Scientist: The target is the GrdX protein from Aminobacterium: MGRMLLVTNNRTLCKRVKNVELVEGTSFDVLVCVRNYIHKGWSLLTHPLYGNLRPYQHPFRSILLQVPSGALPRNVDTYSLELIENAISIYDSCKERILLVSSLTDEMIDDYSFLDKELIKESLEKYSMFLSAHE

The starting binder is: QDDEEEEKREAKEILYRKLRELLDGNDDDDDDDDVDFLIGLLYIIENIDLTKEALERAIRFIMYRFQ

Backbone model:
């Protein structure tokens, strides 16, 4: 089984996950980061638009990636690339409306962070990504 | 167990009823972004198995937007 990575801008979720790339920025910045990983040979384990929420409806995006553990030359997963480019295109069309974490109260951040975790929880459980000692 | 599942069902019913009331009672001058928001929440509660706490937090999203 290859290596797994969660790419997210959700700071609260990062504290609960084994292998994480915390992106300092917006949900759009998360998608760009994921695209960079895909070009390095990583593949999507979750759909980049899961939850069917629009870019202006929630500030967080959490995406799970996997890379093969072999020593073979890295091929780009064209299916993952197509999915991430479509997601980036949708977000780019709405980028003036992207919900900024910096514009939210602490209570709103807590609620949105919780929902983001709940949306991806089943996937994180499936791949044993949660830290075992604490929630 | 049965109590926890019942509480989740009750929270889901409250949220669903609020969403249906807002969508059914909307006037022609409602914002398209507001309708999209409500549809997005409907999708989540119908397709993702949320805990009672998550459903209660989702109710607050409505209050954040429609207060």
């Amino acid at each position: 089984m290859g290596r797994m990575l969660l790419v997210t801008n959700n700071r609260t979720l990062c504290k609960r996950v084994k292998n994480v790339e915390l992106v300092e920025g917006t949900s759009f910045d998360v998608l760009v980061c994921v695209r960079n990983y895909i070009h390095k040979g990583w593949s999507l384990l979750t759909h980049p638009l899961y939850g069917n929420l629009r870019p202006y409806q929630h500030p967080f995006r959490s995406i799970l990636l996997q890379v093969p553990s072999g020593a073979l030359p890295r091929n780009v997963d064209t299916y993952s690339l197509e999915l991430i480019e479509n997601a980036i295109s949708i977000y780019d069309s709405c980028k003036e409306r992207i919900l900024l974490v910096s514009s939210l109260t602490d209570e709103m951040i807590d609620d949105y962070s919780f929902l983001d975790k709940e949306l991806i929880k089943e996937s994180l459980e499936k791949y044993s990504m949660f830290l075992s000692a604490h929630e | 167990q049965d109590d926890e599942e019942e509480e989740k069902r009750e929270a889901k019913e409250i949220l669903y009823r609020k969403l249906r009331e807002l969508l059914d009672g909307n006037d022609d001058d409602d914002d398209d972004d507001d309708v999209d928001f409500l549809i997005g929440l409907l999708y989540i509660i119908e397709n993702i198995d949320l805990t009672k706490e998550a459903l209660e937090r989702a109710i607050r999203f409505i209050m954040y937007r429609f207060q």

Colleague: Every structure and binding outcome here is computed rather than measured.

Scientist: The binder's Asp36 forms a salt bridge with target Arg54, and its Arg57 pairs with target Asp110 and Asp111 while touching Phe114. What would you expect from D36E and R57M?

Colleague: Expect weaker binding, likely. No reliable bound structure emerges. Glutamate keeps its charge, but methionine cannot pair with aspartates, which may be the cost.

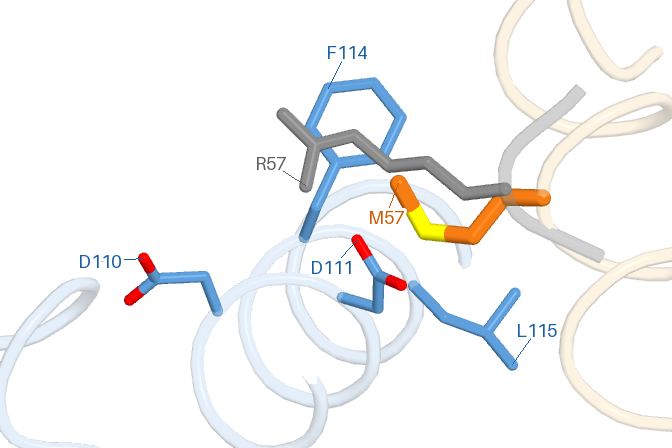
R57M near target Asp110, Asp111 and Phe114, with the old side chain gray, the new one orange and target residues blue. The close-ups each come from a single predicted structure, whose polar contacts are dashed; some don't hold up in repeat predictions, and the text doesn't count them.

Scientist: Binder Phe37 touches target Gln57, while binder Tyr64 meets target Met108 and hydrogen-bonds to Asp111. What happens with F37Y and Y64M?

Colleague: Predicted binding gets weaker, and the binder's placement is uncertain. Methionine lacks tyrosine's ring and hydroxyl, though either edit could be responsible.

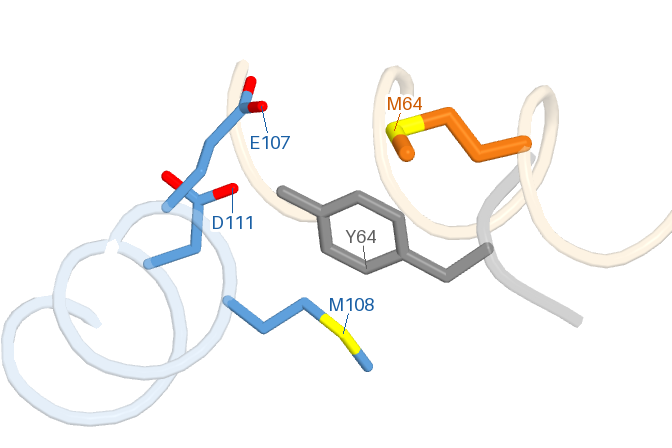
Y64M, overlaid on the earlier design's pose, near target Glu107, Met108 and Asp111.

Scientist: Binder Glu53 rests against target Phe114, and binder Phe37 against Gln57. Imagine the running best with only F37L and E53Y. How would affinity compare?

Colleague: Lower predicted affinity. Tyrosine could in principle stack with Phe114, but without a dependable pose, contacts cannot explain the result.

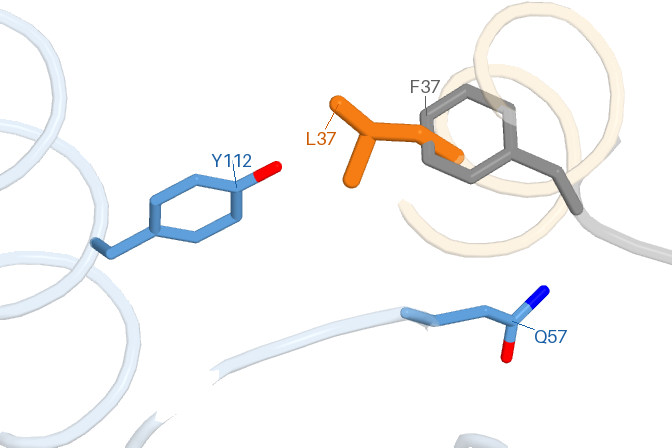
F37L near target Gln57 and Tyr112.

Scientist: Does binding rise after D36T and Y64N, at the binder's contacts with Arg54 and with Met108 and Asp111?

Colleague: No, it falls in the prediction, with no clear docking arrangement. Threonine cannot form the salt bridge and asparagine has less reach than tyrosine, so both may contribute.

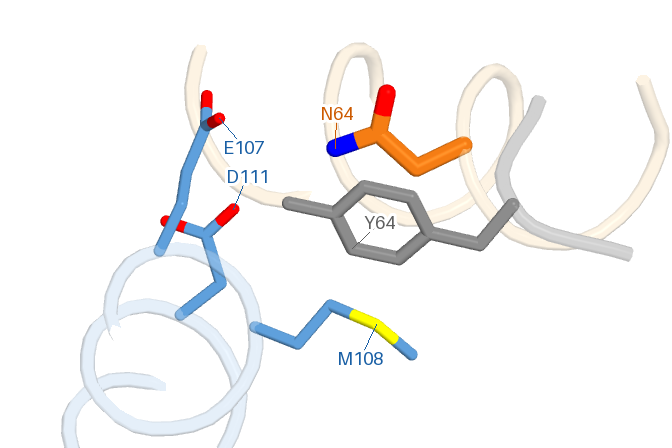
Y64N near target Glu107, Met108 and Asp111.

Scientist: What would D36N and F37Q do to binding, if anything? The old residues meet target Arg54 and Gln57.

Colleague: Probably weaken it. The modelled complex is unreliable. Asparagine keeps aspartate's shape without its charge, so lost attraction to Arg54 is one possibility.

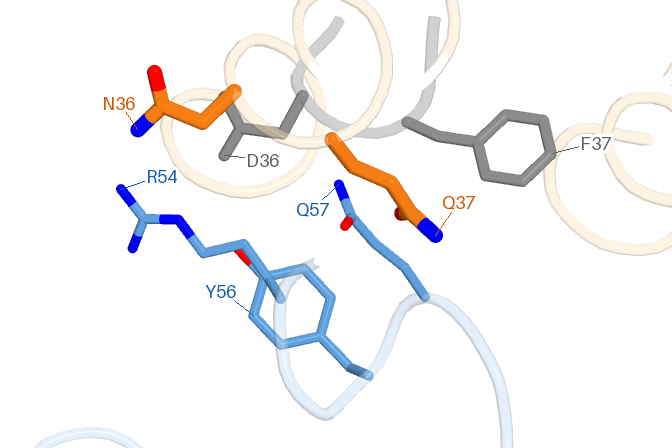
D36N and F37Q near target Arg54, Tyr56 and Gln57.

Scientist: Binder Glu53 and Arg57 both touch target Phe114, and the arginine also pairs with Asp110 and Asp111. What would you expect from E53M and R57I?

Colleague: Expect weaker binding, with no settled pose. Greasy side chains might suit Phe114, but they offer the aspartates no partner.

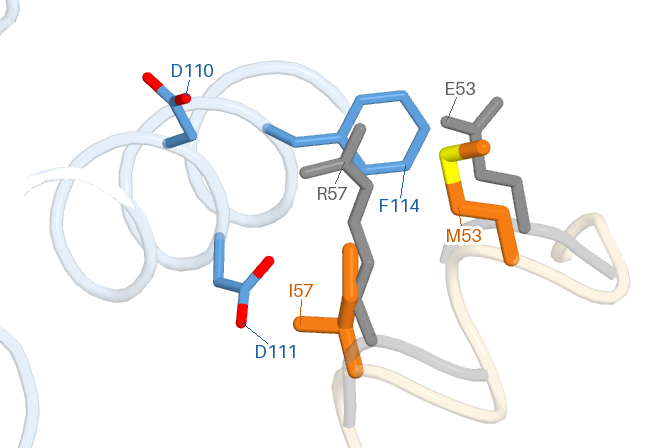
R57I and E53M near target Asp110, Asp111 and Phe114.

Scientist: Binder Phe61 lies against target Asp111, Tyr112 and Leu115, and binder Phe37 against Gln57. What happens with F37E and F61L?

Colleague: Nothing really; predicted binding is roughly unchanged, so the starting design stays the running best. Glu37 hydrogen-bonds to target Tyr112, and Leu61 touches Met108, Asp111 and Tyr112. Binder Asp36 gains a salt bridge to Arg97, while binder Arg57, Arg60 and Tyr64 each lose a polar contact. Gains and losses may cancel.

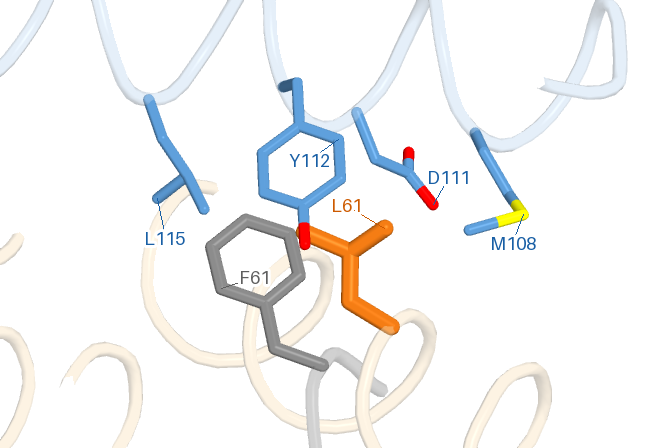
F61L near target Met108, Asp111, Tyr112 and Leu115.

Scientist: Imagine only F37Y and Y64W, where the binder meets Gln57, and Met108 and Asp111. How would affinity compare?

Colleague: Lower, by prediction, and the pose is doubtful. Both positions stay aromatic, so a ring alone seems insufficient. Tyr64's particular shape or hydroxyl may matter, or Tyr37 may fit poorly.

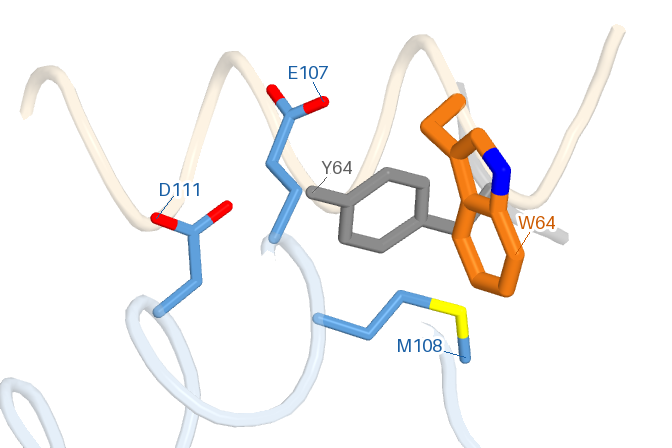
Y64W near target Glu107, Met108 and Asp111.

Scientist: Binder Asp33 touches target Tyr56 and pairs with Arg97, while binder Glu53 touches Phe114. Does binding rise after D33W and E53Y?

Colleague: No, it is predicted to fall, with no trustworthy complex. The added rings perhaps fail to repay the loss of Arg97's charged partner.

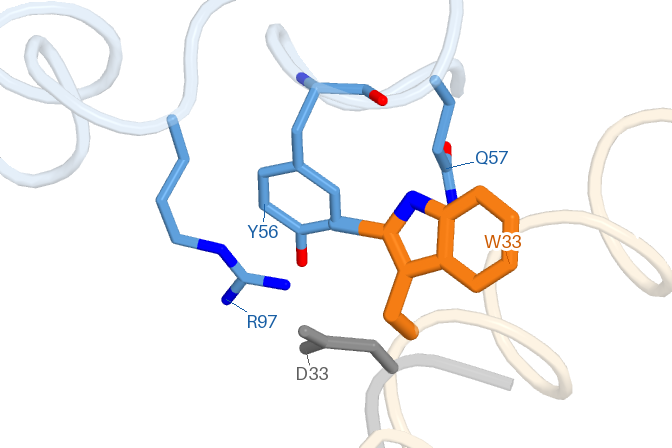
D33W near target Tyr56, Gln57 and Arg97.

Scientist: What would E53L and R57E do, at the binder positions facing Phe114 and the Asp110 and Asp111 pair?

Colleague: Probably weaken binding. The placement is uncertain, but a glutamate facing those aspartates would plausibly be repelled.

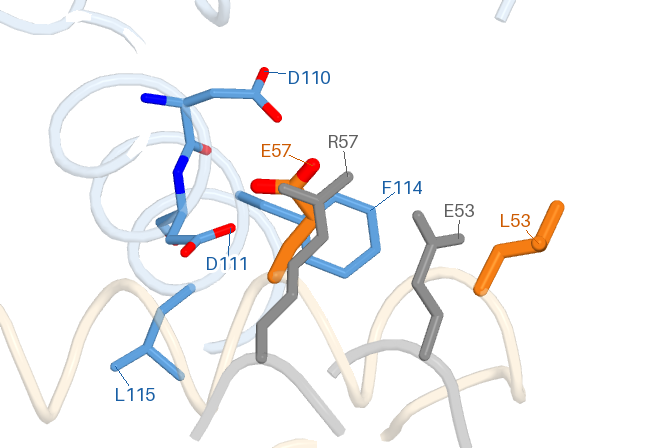
R57E and E53L, overlaid on the earlier design's pose, near target Asp110, Asp111 and Phe114.

Scientist: Binder Ile44 contacts target Leu53 and Leu119, and binder Ala54 contacts Phe114 and Glu118. What would you expect from I44M and A54M?

Colleague: Expect weaker binding, likely. No convincing pose appears. Methionine is longer than either residue and may crowd a close fit.

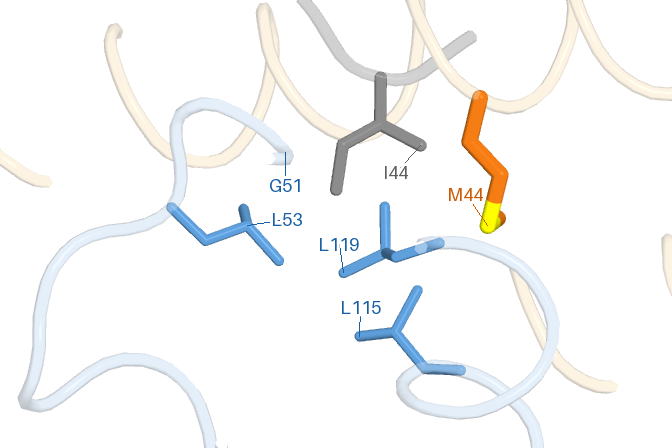
I44M near target Gly51, Leu53, Leu115 and Leu119.

Scientist: Binder Tyr43 touches target Asn52, and binder Phe61 touches Asp111, Tyr112 and Leu115. What happens with Y43W and F61I?

Colleague: Predicted binding improves greatly, and this becomes the running best. Trp43 covers target Gly51 as well as Asn52, and Ile61 keeps the same neighbours. Binder Phe37 now reaches Leu53 and binder Ile48 reaches Tyr50, though Arg60 loses its salt bridge to target Glu107. A broader ring on the loop and a smaller side chain against the helix may seat the binder better, but their shares cannot be separated.

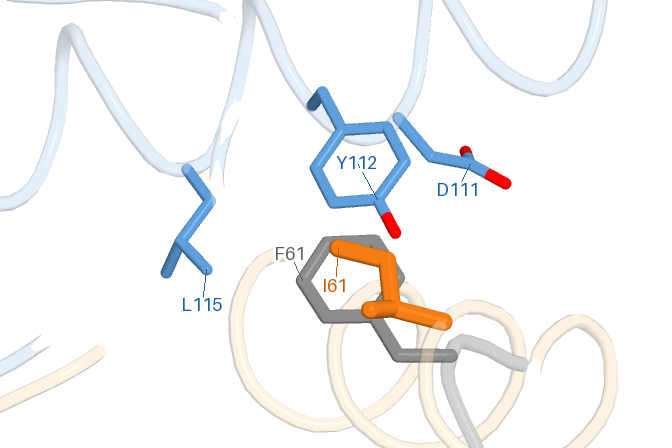
F61I near target Asp111, Tyr112 and Leu115.

Scientist: Binder Gly40 only grazes target Gly51, Asn52 and Leu53, and Ile48, in the binder's loop, touches Tyr50. Imagine adding only G40N and I48Y. How would affinity compare?

Colleague: Higher predicted affinity, so both edits carry forward. Asn40 hydrogen-bonds to target Asn52, including its backbone, and to Gln57. Tyr48 bonds to Gly51's backbone and touches Leu119. Filling space and satisfying the target loop's polar groups probably outweigh the lost contacts of binder Asp33 with Gln57 and Trp43 with Gly51.

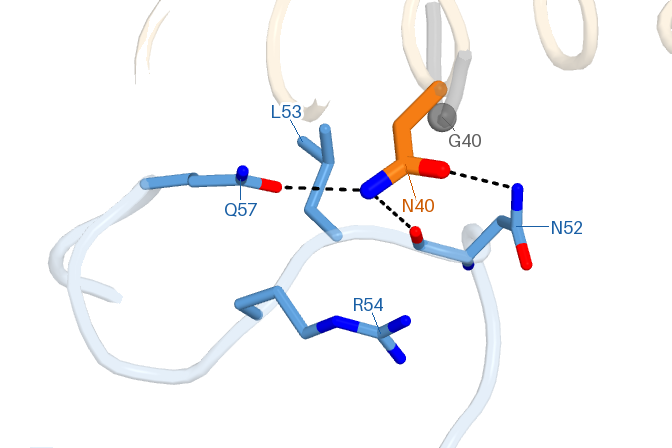
G40N near target Asn52, Leu53, Arg54 and Gln57.

Scientist: Binder Asn40 makes those hydrogen bonds, and Ile44 sits against target Gly51, Leu53 and Leu119. Does binding rise after N40T and I44T?

Colleague: No, it falls sharply in the prediction. Thr40 touches Leu53 but loses the hydrogen bonds. Thr44 bonds to Gly51's backbone yet leaves both leucines. Small polar side chains probably cover this greasy patch poorly.

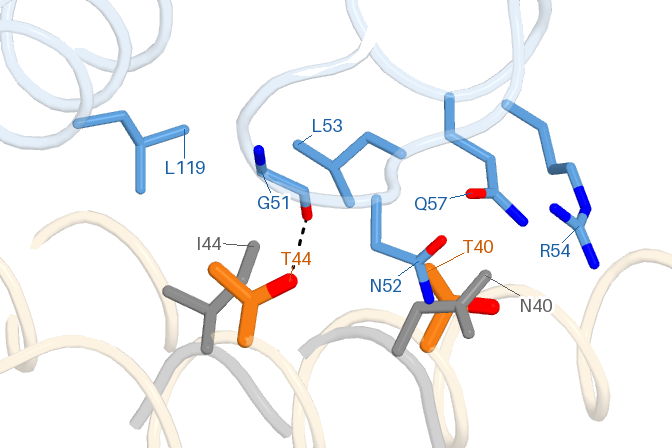
N40T and I44T near target Gly51, Asn52, Leu53, Gln57 and Leu119.

Scientist: Binder Tyr48 bonds to target Gly51 and touches Leu119, and binder Arg60 pairs with Asp111. What would Y48F and R60V do?

Colleague: Probably weaken binding. Phe48 touches Tyr50 and Leu119 but has no hydroxyl for Gly51, and Val60 hardly reaches Asp111. Either lost polar link could explain it.

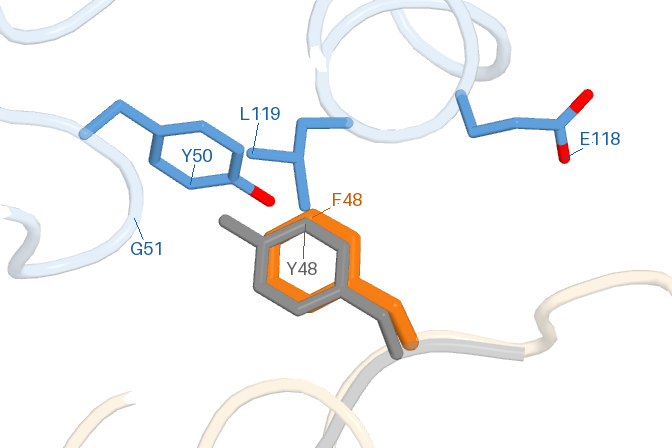
Y48F near target Tyr50, Gly51, Glu118 and Leu119.

Scientist: Binder Phe37 meets target Gln57, and binder Arg57 still meets Asp110, Asp111 and Phe114. What would you expect from F37E and R57L?

Colleague: Expect much weaker binding, with no credible pose. F37E was tolerated alongside F61L, so suspicion falls on losing arginine's charge, although the surrounding design has changed since.

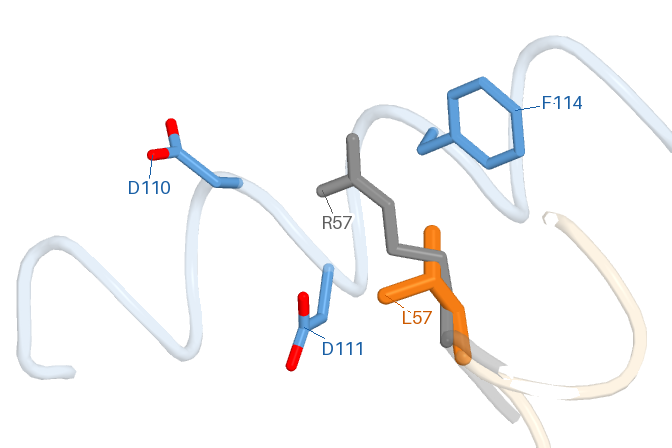
R57L near target Asp110, Asp111 and Phe114.

Scientist: Binder Asn40 bonds to target Asn52 and Gln57, and binder Ala54 touches Phe114 and Glu118. What happens with N40I and A54G?

Colleague: Predicted binding improves, making this the running best. Ile40 lies against target Asn52, Leu53 and Arg54, while Gly54 makes little contact. Binder Trp43 regains Gly51, Leu50 reaches target Leu115, and Asp49's backbone bonds to target Lys121. Nonpolar coverage can apparently replace Asn40's hydrogen bonds, and glycine may let the binder settle closer.

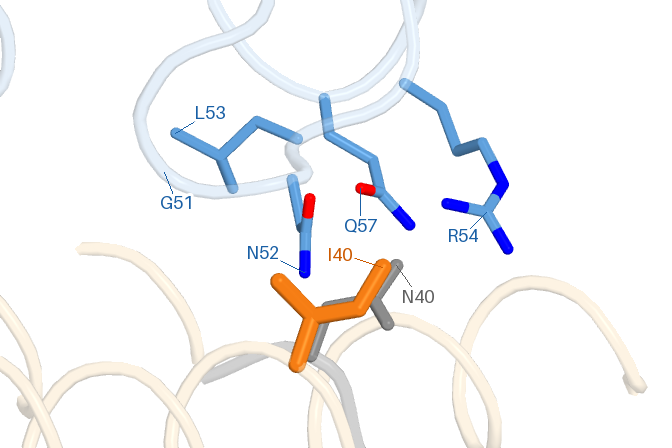
N40I near target Asn52, Leu53, Arg54 and Gln57.

Scientist: Binder Phe37 touches target Leu53 and Gln57, while binder Arg65 has no lasting target contact. Imagine only F37I and R65K. How would affinity compare?

Colleague: Far lower predicted affinity. Ile37 keeps Gln57 but loses Leu53, binder Leu50 leaves Leu115, and Lys65 makes no lasting contact either. The ring's reach may matter in this design, though an indirect effect of R65K is possible.

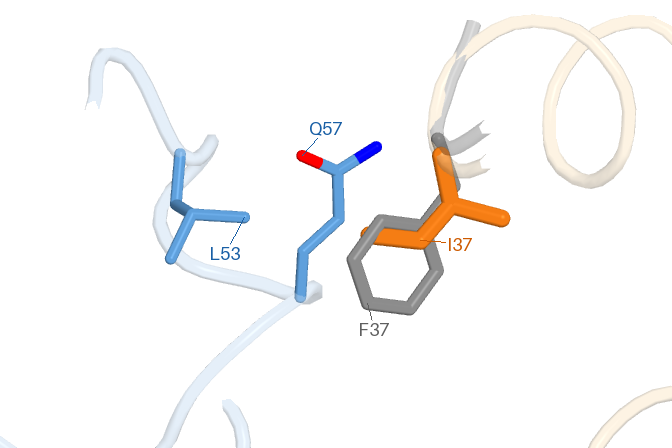
F37I near target Leu53 and Gln57.

Scientist: Which design is best overall?

Colleague: The one carrying G40I, Y43W, I48Y, A54G and F61I, predicted to bind far better than the start, with a confidently modelled interface: QDDEEEEKREAKEILYRKLRELLDGNDDDDDDDDVDFLIILLWIIENYDLTKEGLERAIRIIMYRFQ

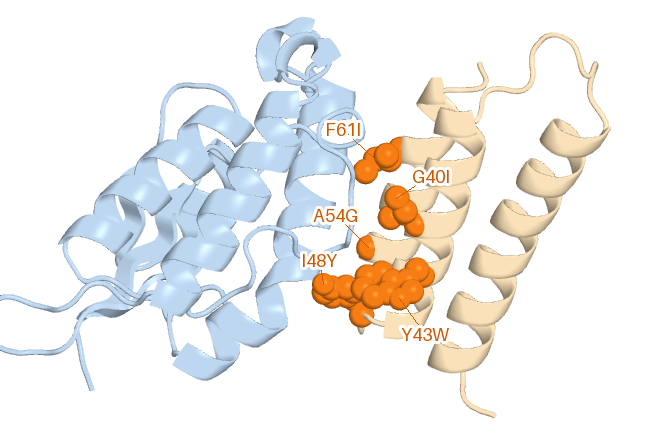
The final complex, with the target pale blue, the binder pale orange and side chains that differ from the start as orange spheres.

Scientist: What does this target want from a binder?

Colleague: The predictions favor broad, mostly nonpolar coverage of the target loop from Gly51 to Gln57, through binder Phe37, Ile40, Trp43 and Ile44, with Tyr48 bonding to Gly51's backbone. Against the target's helical face, they favor Ile61 by Tyr112 and Leu115, Tyr64 by Met108 and Asp111, and a tiny residue at binder position 54. Charges should be complementary: binder Arg57 and Arg60 at the Asp110 and Asp111 patch, and Asp33 at Arg97.

They disfavor neutral or acidic replacements for binder Arg57, threonines at 40 and 44, methionines at 44 and 54, and the substitutes tried for Asp36, Glu53 and Tyr64. Because every trial pairs edits, each single-position preference remains an inference.